Researcher: The target is a sulfur carrier protein from Tatumella: MQIKVNDNVISVESSCPVNRLLHTLSVAVQGTALAVNERIIPASEWAGYRLQENDDVVIFQVIAGG

The starting design is an antibody Fv: VH: EVQLVQSGAEVKKPGASVKVSCKASGYSFGDYRIHWVRQAPGQGLEWIGYILPGERLITYRRKFQGRVTMTADTSTSTVYMELSSLRSEDTAVYYCARETDDTEGGYYLQYWGQGTLVTVSS VL: DVQVTQSPSSLSASVGDRVTITCRSSQSDYGINSDNGISWYLHKPGKAPQLLIYEASKRASGVPDRFSGSGSGTDFTLTISSLQPEDFATYYCQQHSIVTLTFGQGTKVEIK

Folding the sequences together gives this model.
């Protein structure tokens, strides 16, 4: 299936969970935030959130509090 | 030992397609990205995209979206790059390259194929 | 796509010279730090490119210690401390984002 990650179209397995996407892209989970279709997905939901065709994924880093 | 062996040189006419193969050995084929990079005469290196065969992750540079297709055959440990609607400016040496062993990002290209010259002429 | 600009585009040097090549990113990271995303390659005609430096400053296996990388943010440098006859080649920097990567235009190092 095709999805968009940070404005780039990529192909992934159908129903790919968010935590697998991050692993596959080699993105460190600490300090990372993620939105799908403009909705923030909490890290506790990443293993259960399954991506769909044409989902718009935005991955960004949040600054950990000091 | 990691080795990438590419198919031989190709001569094509404008509008045709070319499919270049890259046979990998010496490592677990599905676990590492294979990138494609080209160099046109007198030009620098240009990244085309990559495939991570074990995860079916495929990414193309935006410029090539719609003209390039990357596939993998795990039974032969071979990646293919097909470029369609060829133009004279697609004349280049095409390289496949595998990411480094100790990658954190999968984007450092340590192992390279020997290159495949694709010539597009009318 | 991130653009990467190398400087100079070419230079002439002699064996034993110290050579410095710079790489500048045209834009900052998309919220993921790209400071460790710079790598450097050596390329000679008729041969495949060779990885020299990755993660801005780490030497690849088998690369001599005369090659060093430094820099952070948008400005990165490859230094060859004492140029050898086998070092006359074209050098490329490369930056990556989460999903894409970009090569600089290249720097040709020629015999003076």
């Amino acid at each position: 299936m095709q999805i968009k990650v940070n404005d780039n179209v990529i192909s992934v397995e159908s129903s790919c969970p968010v935590n697998r996407l991050l692993h596959t892209l080699s993105v460190a989970v600490q300090g990372t935030a993620l939105a799908v279709n403009e909705r923030i997905i909490p890290a506790s939901e990443w293993a259960g959130y399954r991506l769909q065709e044409n989902d718009d994924v935005v991955i960004f880093q949040v600054i950990a509090g000091g | 030992e990691v080795q990438l062996v590419q198919s031989g040189a190709e001569v094509k006419k404008p509008g045709a397609s070319v499919k270049v193969s890259c046979k990998a050995s010496g490592y677990s084929f599905g676990d590492y990205r294979i990138h494609w990079v080209r160099q046109a005469p007198g030009q620098g290196l240009e990244w085309i995209g990559y495939i991570l065969p074990g995860e079916r992750l495929i990414t193309y540079r935006r410029k090539f979206q719609g003209r390039v297709t990357m596939t993998a055959d795990t039974s032969t440990s071979t990646v293919y790059m097909e470029l369609s609607s060829l133009r004279s400016e697609d004349t280049a040496v095409y390289y496949c390259a595998r990411e480094t062993d100790d990658t954190e990002g999968g984007y450092y290209l340590q192992y390279w194929g020997q290159g495949t010259l694709v010539t597009v002429s009318s | 796509d991130v653009q990467v600009t190398q400087s100079p585009s070419s230079l002439s040097a002699s064996v034993g010279d110290r050579v410095t090549i710079t790489c500048r990113s045209s834009q900052s990271d998309y919220g993921i730090n790209s400071d460790n995303g710079i790598s450097w390659y050596l390329h000679k005609p008729g041969k495949a490119p060779q990885l020299l430096i990755y993660e801005a400053s780490k030497r690849a296996s088998g690369v001599p210690d005369r090659f060093s990388g430094s820099g952070s943010g948008t400005d990165f440098t490859l230094t060859i401390s004492s140029l050898q006859p086998e070092d006359f080649a074209t050098y490329y920097c490369q930056q990556h984002s989460i999903v894409t990567l970009t090569f600089g235009q290249g720097t040709k190092v020629e015999i003076k």

Where do they meet?

Modeller: Every structure and change in binding described here is predicted, not measured. Numbering runs sequentially along each chain, and VH or VL marks the antibody's residues.

In CDR-H2, VH I58 pairs its backbone with that of target S11, on a strand. VH T59 rests on target I10, VH R56 on target E13, and VH L57 spans target I10 and the helical T24 and L25. VH E55 forms a salt bridge with target R20, while VH R33 and R62 hydrogen-bond to the target backbone at T24 and D7, respectively. VL I32 lies against target F60 and Q61, and VL I98, V99 and T100 together cover target V5, N8, L25 and I59.

Researcher: What happens with VH R33T and L57K?

Modeller: The variant ranks far worse than the start, and the model cannot place it reliably. Threonine is probably too short for the bond from CDR-H1 to target T24, and lysine brings charge to a largely hydrophobic patch. Either could be responsible.

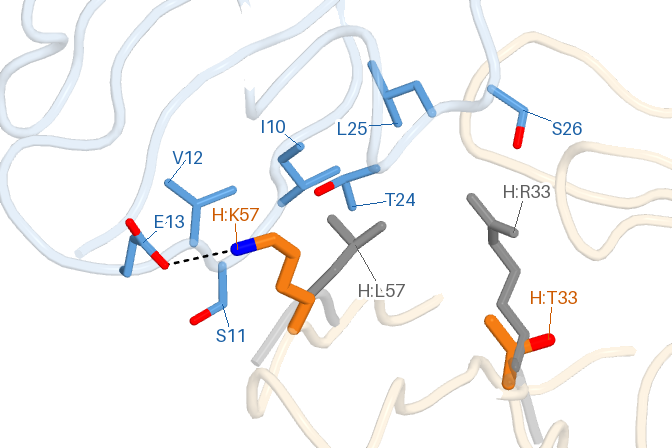
VH L57K and R33T near target I10, T24 and L25, with old side chains gray, new ones orange and target residues blue. In every panel, a dashed line is a polar contact in that particular model; a bond that most other predictions lack is treated as absent in the text.

Researcher: And VH L52H with T59I, both in CDR-H2?

Modeller: The ranking is about the same. Histidine gives up a marginal touch on target T24, isoleucine sits on target I10 as threonine does, and VL Y30 gains a hydrogen bond to target D7. The starting design remains the current lead.

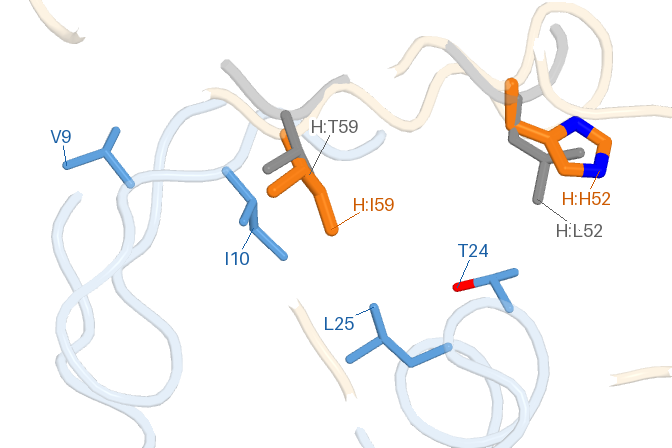
VH T59I and L52H with target V9, I10, T24 and L25.

Researcher: What about VH I58F, with VL Y30M and I32Y in CDR-L1?

Modeller: It ranks roughly level. VH F58 keeps the backbone pairing and also leans on target S11. VL Y32 extends to target V27 and T32, while VL M30 loses faint contact with target I59 and F60. VH L57 and T59 pick up target V12 and V9, but some packing on target E13 and L25 disappears, so gains and losses may cancel.

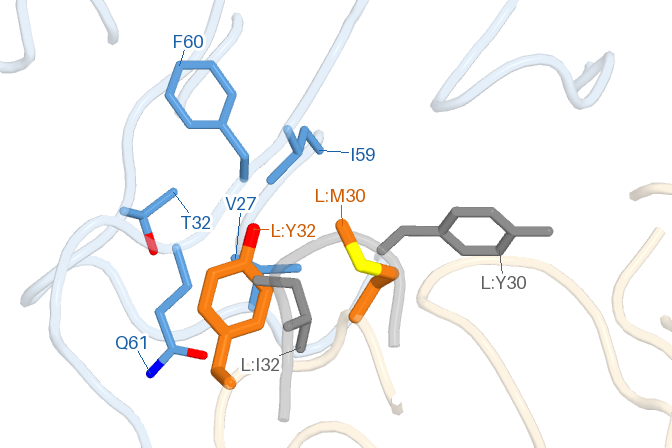
VL I32Y and Y30M with target V27, T32, I59, F60 and Q61.

Researcher: How does VH Y50M with VL I98F fare?

Modeller: By the model, it is about as likely to bind as the current lead. In CDR-L3, phenylalanine keeps target I59 and trades L25 for V27 and F60, one hydrophobic surface for another. VH M50 drops a slight contact with target L25. VL Y30 adds hydrogen bonds to target D7 and Q61, without net benefit.

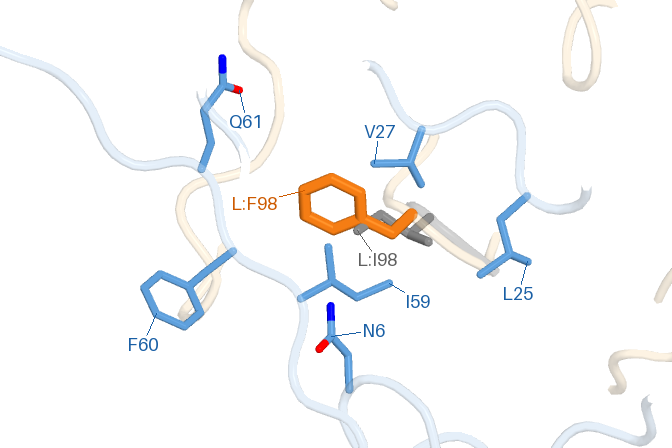
VL I98F with target L25, V27, I59 and F60.

Researcher: Take VH R33N, T59W and G105Y together.

Modeller: They rank far worse, leaving no trustworthy complex to inspect. Asparagine may fall short of target T24, tryptophan may crowd target I10, and tyrosine adds bulk where CDR-H3 grazes target S26. Both variants lacking VH R33 fare badly, though neither isolates it.

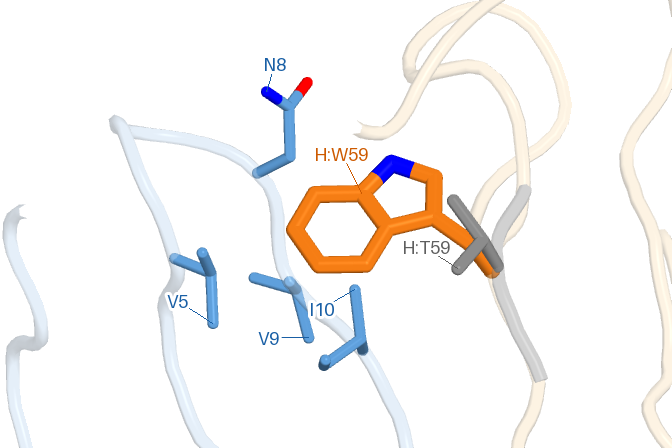
VH T59W laid onto the earlier design's pose, beside target V5, N8, V9 and I10.

Researcher: What do VL I32K and V99S do?

Modeller: They make binding less likely, by the model. Lysine leaves target F60 and Q61 and only brushes S26. Serine loses valine's packing on target V5, N8 and L25. Neighbouring contacts loosen too, despite a new bond from VH Y107 to the target L25 backbone. One or both positions probably need a hydrophobic side chain.

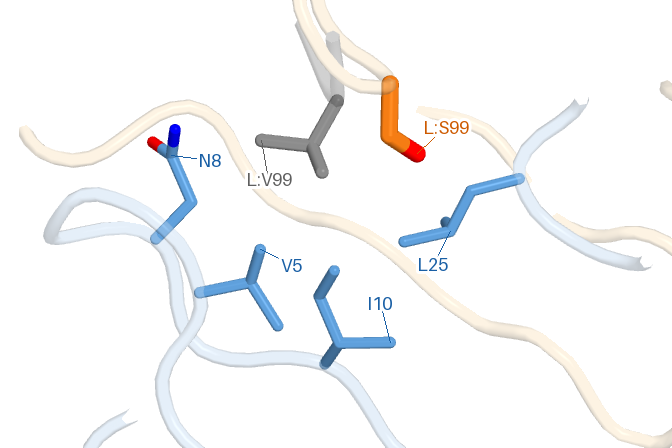
VL V99S with target V5, N8, I10 and L25.

Researcher: And VH E55S, L57H and T59M?

Modeller: There is no clear change in rank. Serine loses the salt bridge to target R20, and histidine retains only target T24. Methionine, however, reaches target N8 as well as I10, and VH Y107 and VL Y30 gain hydrogen bonds. These may compensate, so the salt bridge does not look indispensable.

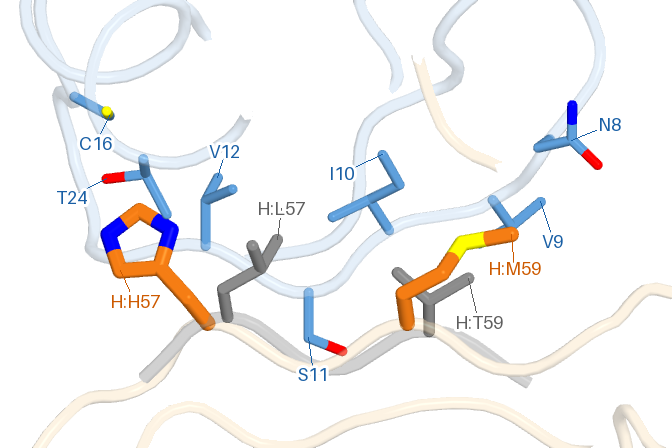
VH L57H and T59M with target N8, I10, V12 and T24.

Researcher: What about VH R56N with I58G?

Modeller: That pair ranks worse. Asparagine lets go of target E13. Glycine's backbone still bonds to target S11, but VH E55 and L57 lose their packing on the target helix. A more flexible loop might explain this, as might removing a positive charge beside a glutamate.

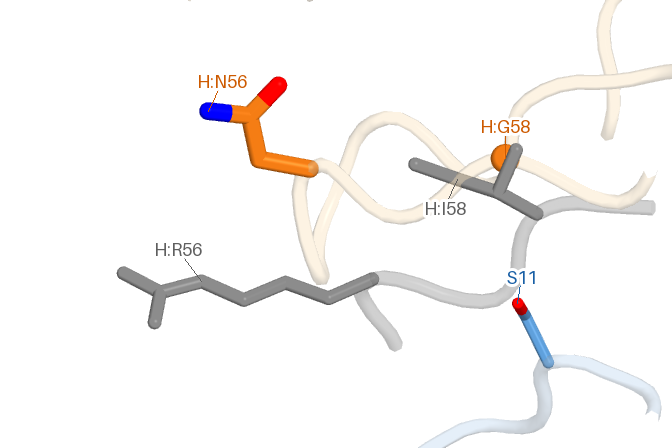
VH I58G and R56N near target S11, with the old binder laid onto the new pose.

Researcher: How about VH I58W with T103G?

Modeller: This variant ranks better and becomes the current lead, carrying both mutations forward. Tryptophan preserves the backbone pairing, lies against target S11 and adds a hydrogen bond to it. VH T59 now bonds to the target V9 backbone and VH L57 reaches target V12, although some packing on target L25 is lost.

The earlier phenylalanine variant shows similar shifts without the extra bond to target S11, so that bond is a plausible cause. VH position 103, in CDR-H3, has no stable contact before or after, but an indirect contribution remains possible.

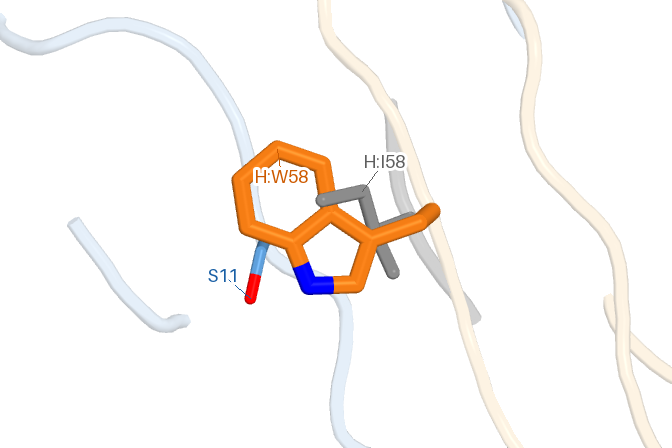
VH I58W beside target S11.

Researcher: On that lead, what does VL N33F do?

Modeller: It leaves the ranking essentially unchanged. Asparagine has no lasting contact, and phenylalanine merely grazes target I63, while VL Y30 slips off target I59. The ring seems to find little surface to cover.

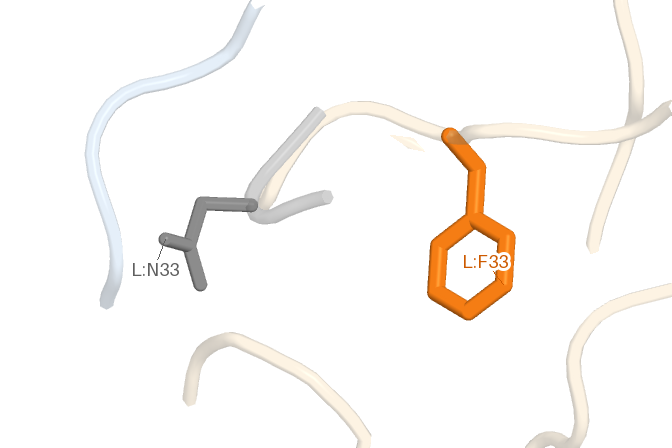
VL N33F, with the old binder laid onto the new pose and no target residue close enough to draw.

Researcher: And VL V99I?

Modeller: It ranks alongside the current lead. Isoleucine keeps target V5 and N8 and exchanges I10 for L25, while VL Y30 picks up target V58. Either branched hydrophobic residue appears to suit this spot.

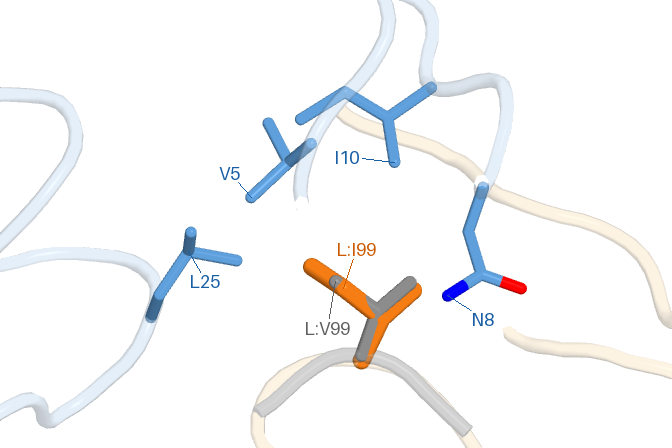
VL V99I with target V5, N8, I10 and L25.

Researcher: What about VH G105H?

Modeller: The model finds binding about equally likely. Histidine only skims target S26, just as glycine does, suggesting that this part of CDR-H3 has room but little to grip.

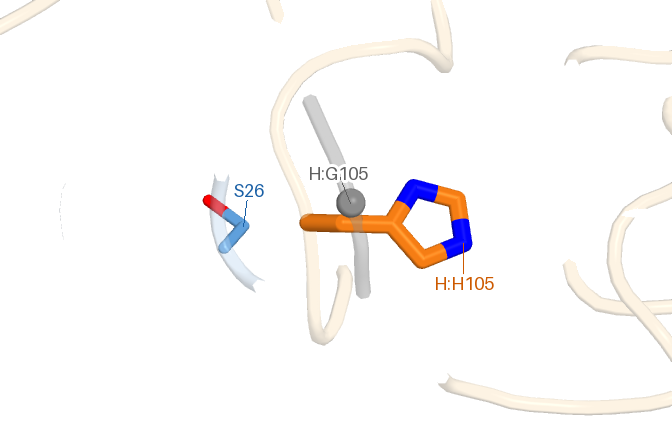
VH G105H beside target S26.

Researcher: What does VH T59I do alone, on this lead?

Modeller: Here it ranks worse. Isoleucine keeps target I10 and adds L25, but the hydrogen bond to the target V9 backbone disappears. New contacts from VH R33 and VL V99 do not make up the difference. The starting design lacks that bond, which may be why losing threonine's hydroxyl is tolerated there, alongside VH L52H.

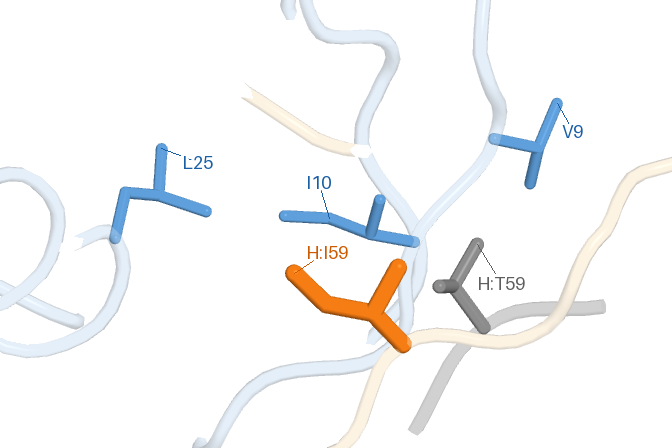
VH T59I with target V9, I10 and L25.

Researcher: Consider VH R56Y and T59R with VL Y30L.

Modeller: By the model, that variant is far less likely to bind, and its placement is uncertain. In the current lead, VH R56 forms a salt bridge with target E13 and VH T59 bonds to target V9. VL Y30 rests on target V27 and I59 and hydrogen-bonds to target T32 and Q61. The mutations put all of these at risk, so their effects cannot be separated.

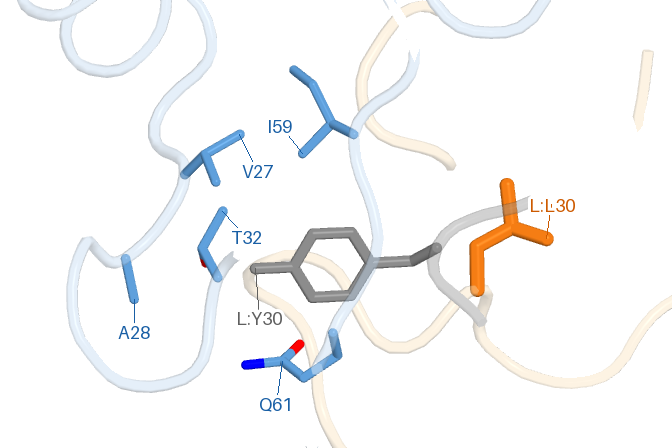
VL Y30L with target V27, T32, I59 and Q61.

Researcher: And VH E55W with Y107V?

Modeller: The pair ranks worse. Tryptophan spreads over target R20, H23 and T24 but cannot form the salt bridge, and valine loses a slight CDR-H3 contact with target L25. Since the variant containing VH E55S holds level, lost charge alone is an incomplete explanation. The added bulk or the missing tyrosine may matter.

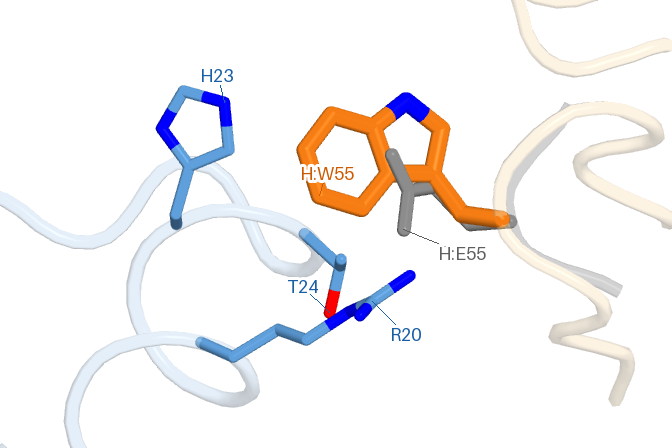
VH E55W with target R20, H23 and T24.

Researcher: How does VH L57M fare?

Modeller: It ranks better and is carried into the current lead. Methionine keeps target I10, V12 and T24 and also reaches L25. Its longer, flexible, nonpolar chain probably fits more closely between strand and helix. Farther away, VL D29 gains a hydrogen bond to target N6.

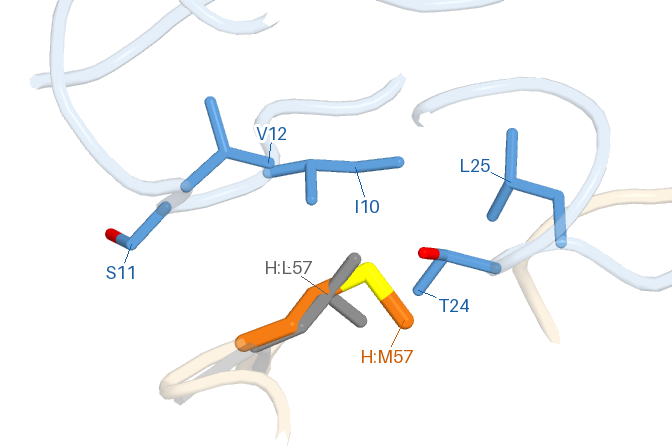
VH L57M with target I10, V12, T24 and L25.

Researcher: What about VH D102E with VL I32L and N33K?

Modeller: Binding becomes more likely, by the model, and all three mutations are kept. Leucine covers target I59 and F60 just as isoleucine does. The other two positions have no stable target contact before or after, and the bond from VL D29 to target N6 is lost. The contacts do not explain this gain.

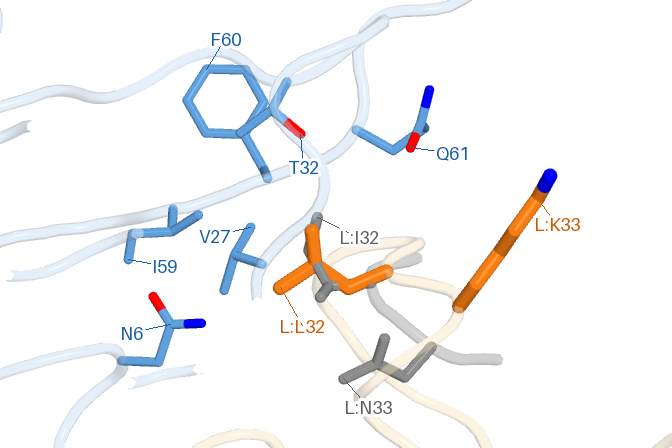
VL I32L and N33K with target N6, I59, F60 and Q61.

Researcher: Which design is best overall?

Modeller: The one carrying VH L57M, I58W, D102E and T103G with VL I32L and N33K: VH: EVQLVQSGAEVKKPGASVKVSCKASGYSFGDYRIHWVRQAPGQGLEWIGYILPGERMWTYRRKFQGRVTMTADTSTSTVYMELSSLRSEDTAVYYCARETDEGEGGYYLQYWGQGTLVTVSS VL: DVQVTQSPSSLSASVGDRVTITCRSSQSDYGLKSDNGISWYLHKPGKAPQLLIYEASKRASGVPDRFSGSGSGTDFTLTISSLQPEDFATYYCQQHSIVTLTFGQGTKVEIK

It ranks far better than the start, and its interface is predicted with confidence.

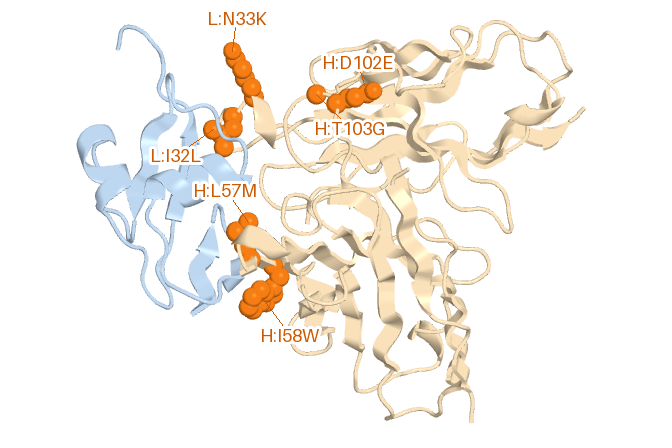
The whole final complex, with the target pale blue, the binder pale orange and side chains that differ from the start as orange spheres.

Researcher: So what does this target want from a binder?

Modeller: The predictions favor a CDR-H2 that follows the target strand from V9 to V12. That means a flexible hydrophobic residue at VH 57, where methionine finally covers target I10, V12 and T24. It also means tryptophan at VH 58, paired with target S11, though its benefit is seen only together with VH T103G. At VH 59, a small hydroxyl-bearing side chain suits the target V9 backbone. Around this core, VH E55 and R56 complement target R20 and E13, and the long VH R33 and R62 reach the target backbone.

On VL, the predictions favor tyrosine at 30 for packing and hydrogen bonds, leucine at 32 against target I59 and F60, and hydrophobic residues at 98 and 99. The first of those covers target V27 and I59, and the second target V5, N8 and I10.

They disfavor removing the VH T59 hydroxyl once it is bonded. With less certainty, because the mutations come in groups, they also argue against shortening VH R33, lysine at VH 57, glycine at VH 58, tryptophan at VH 55, tryptophan or arginine at VH 59, and charged or small polar residues in place of the hydrophobic ones at VL 32 and 99.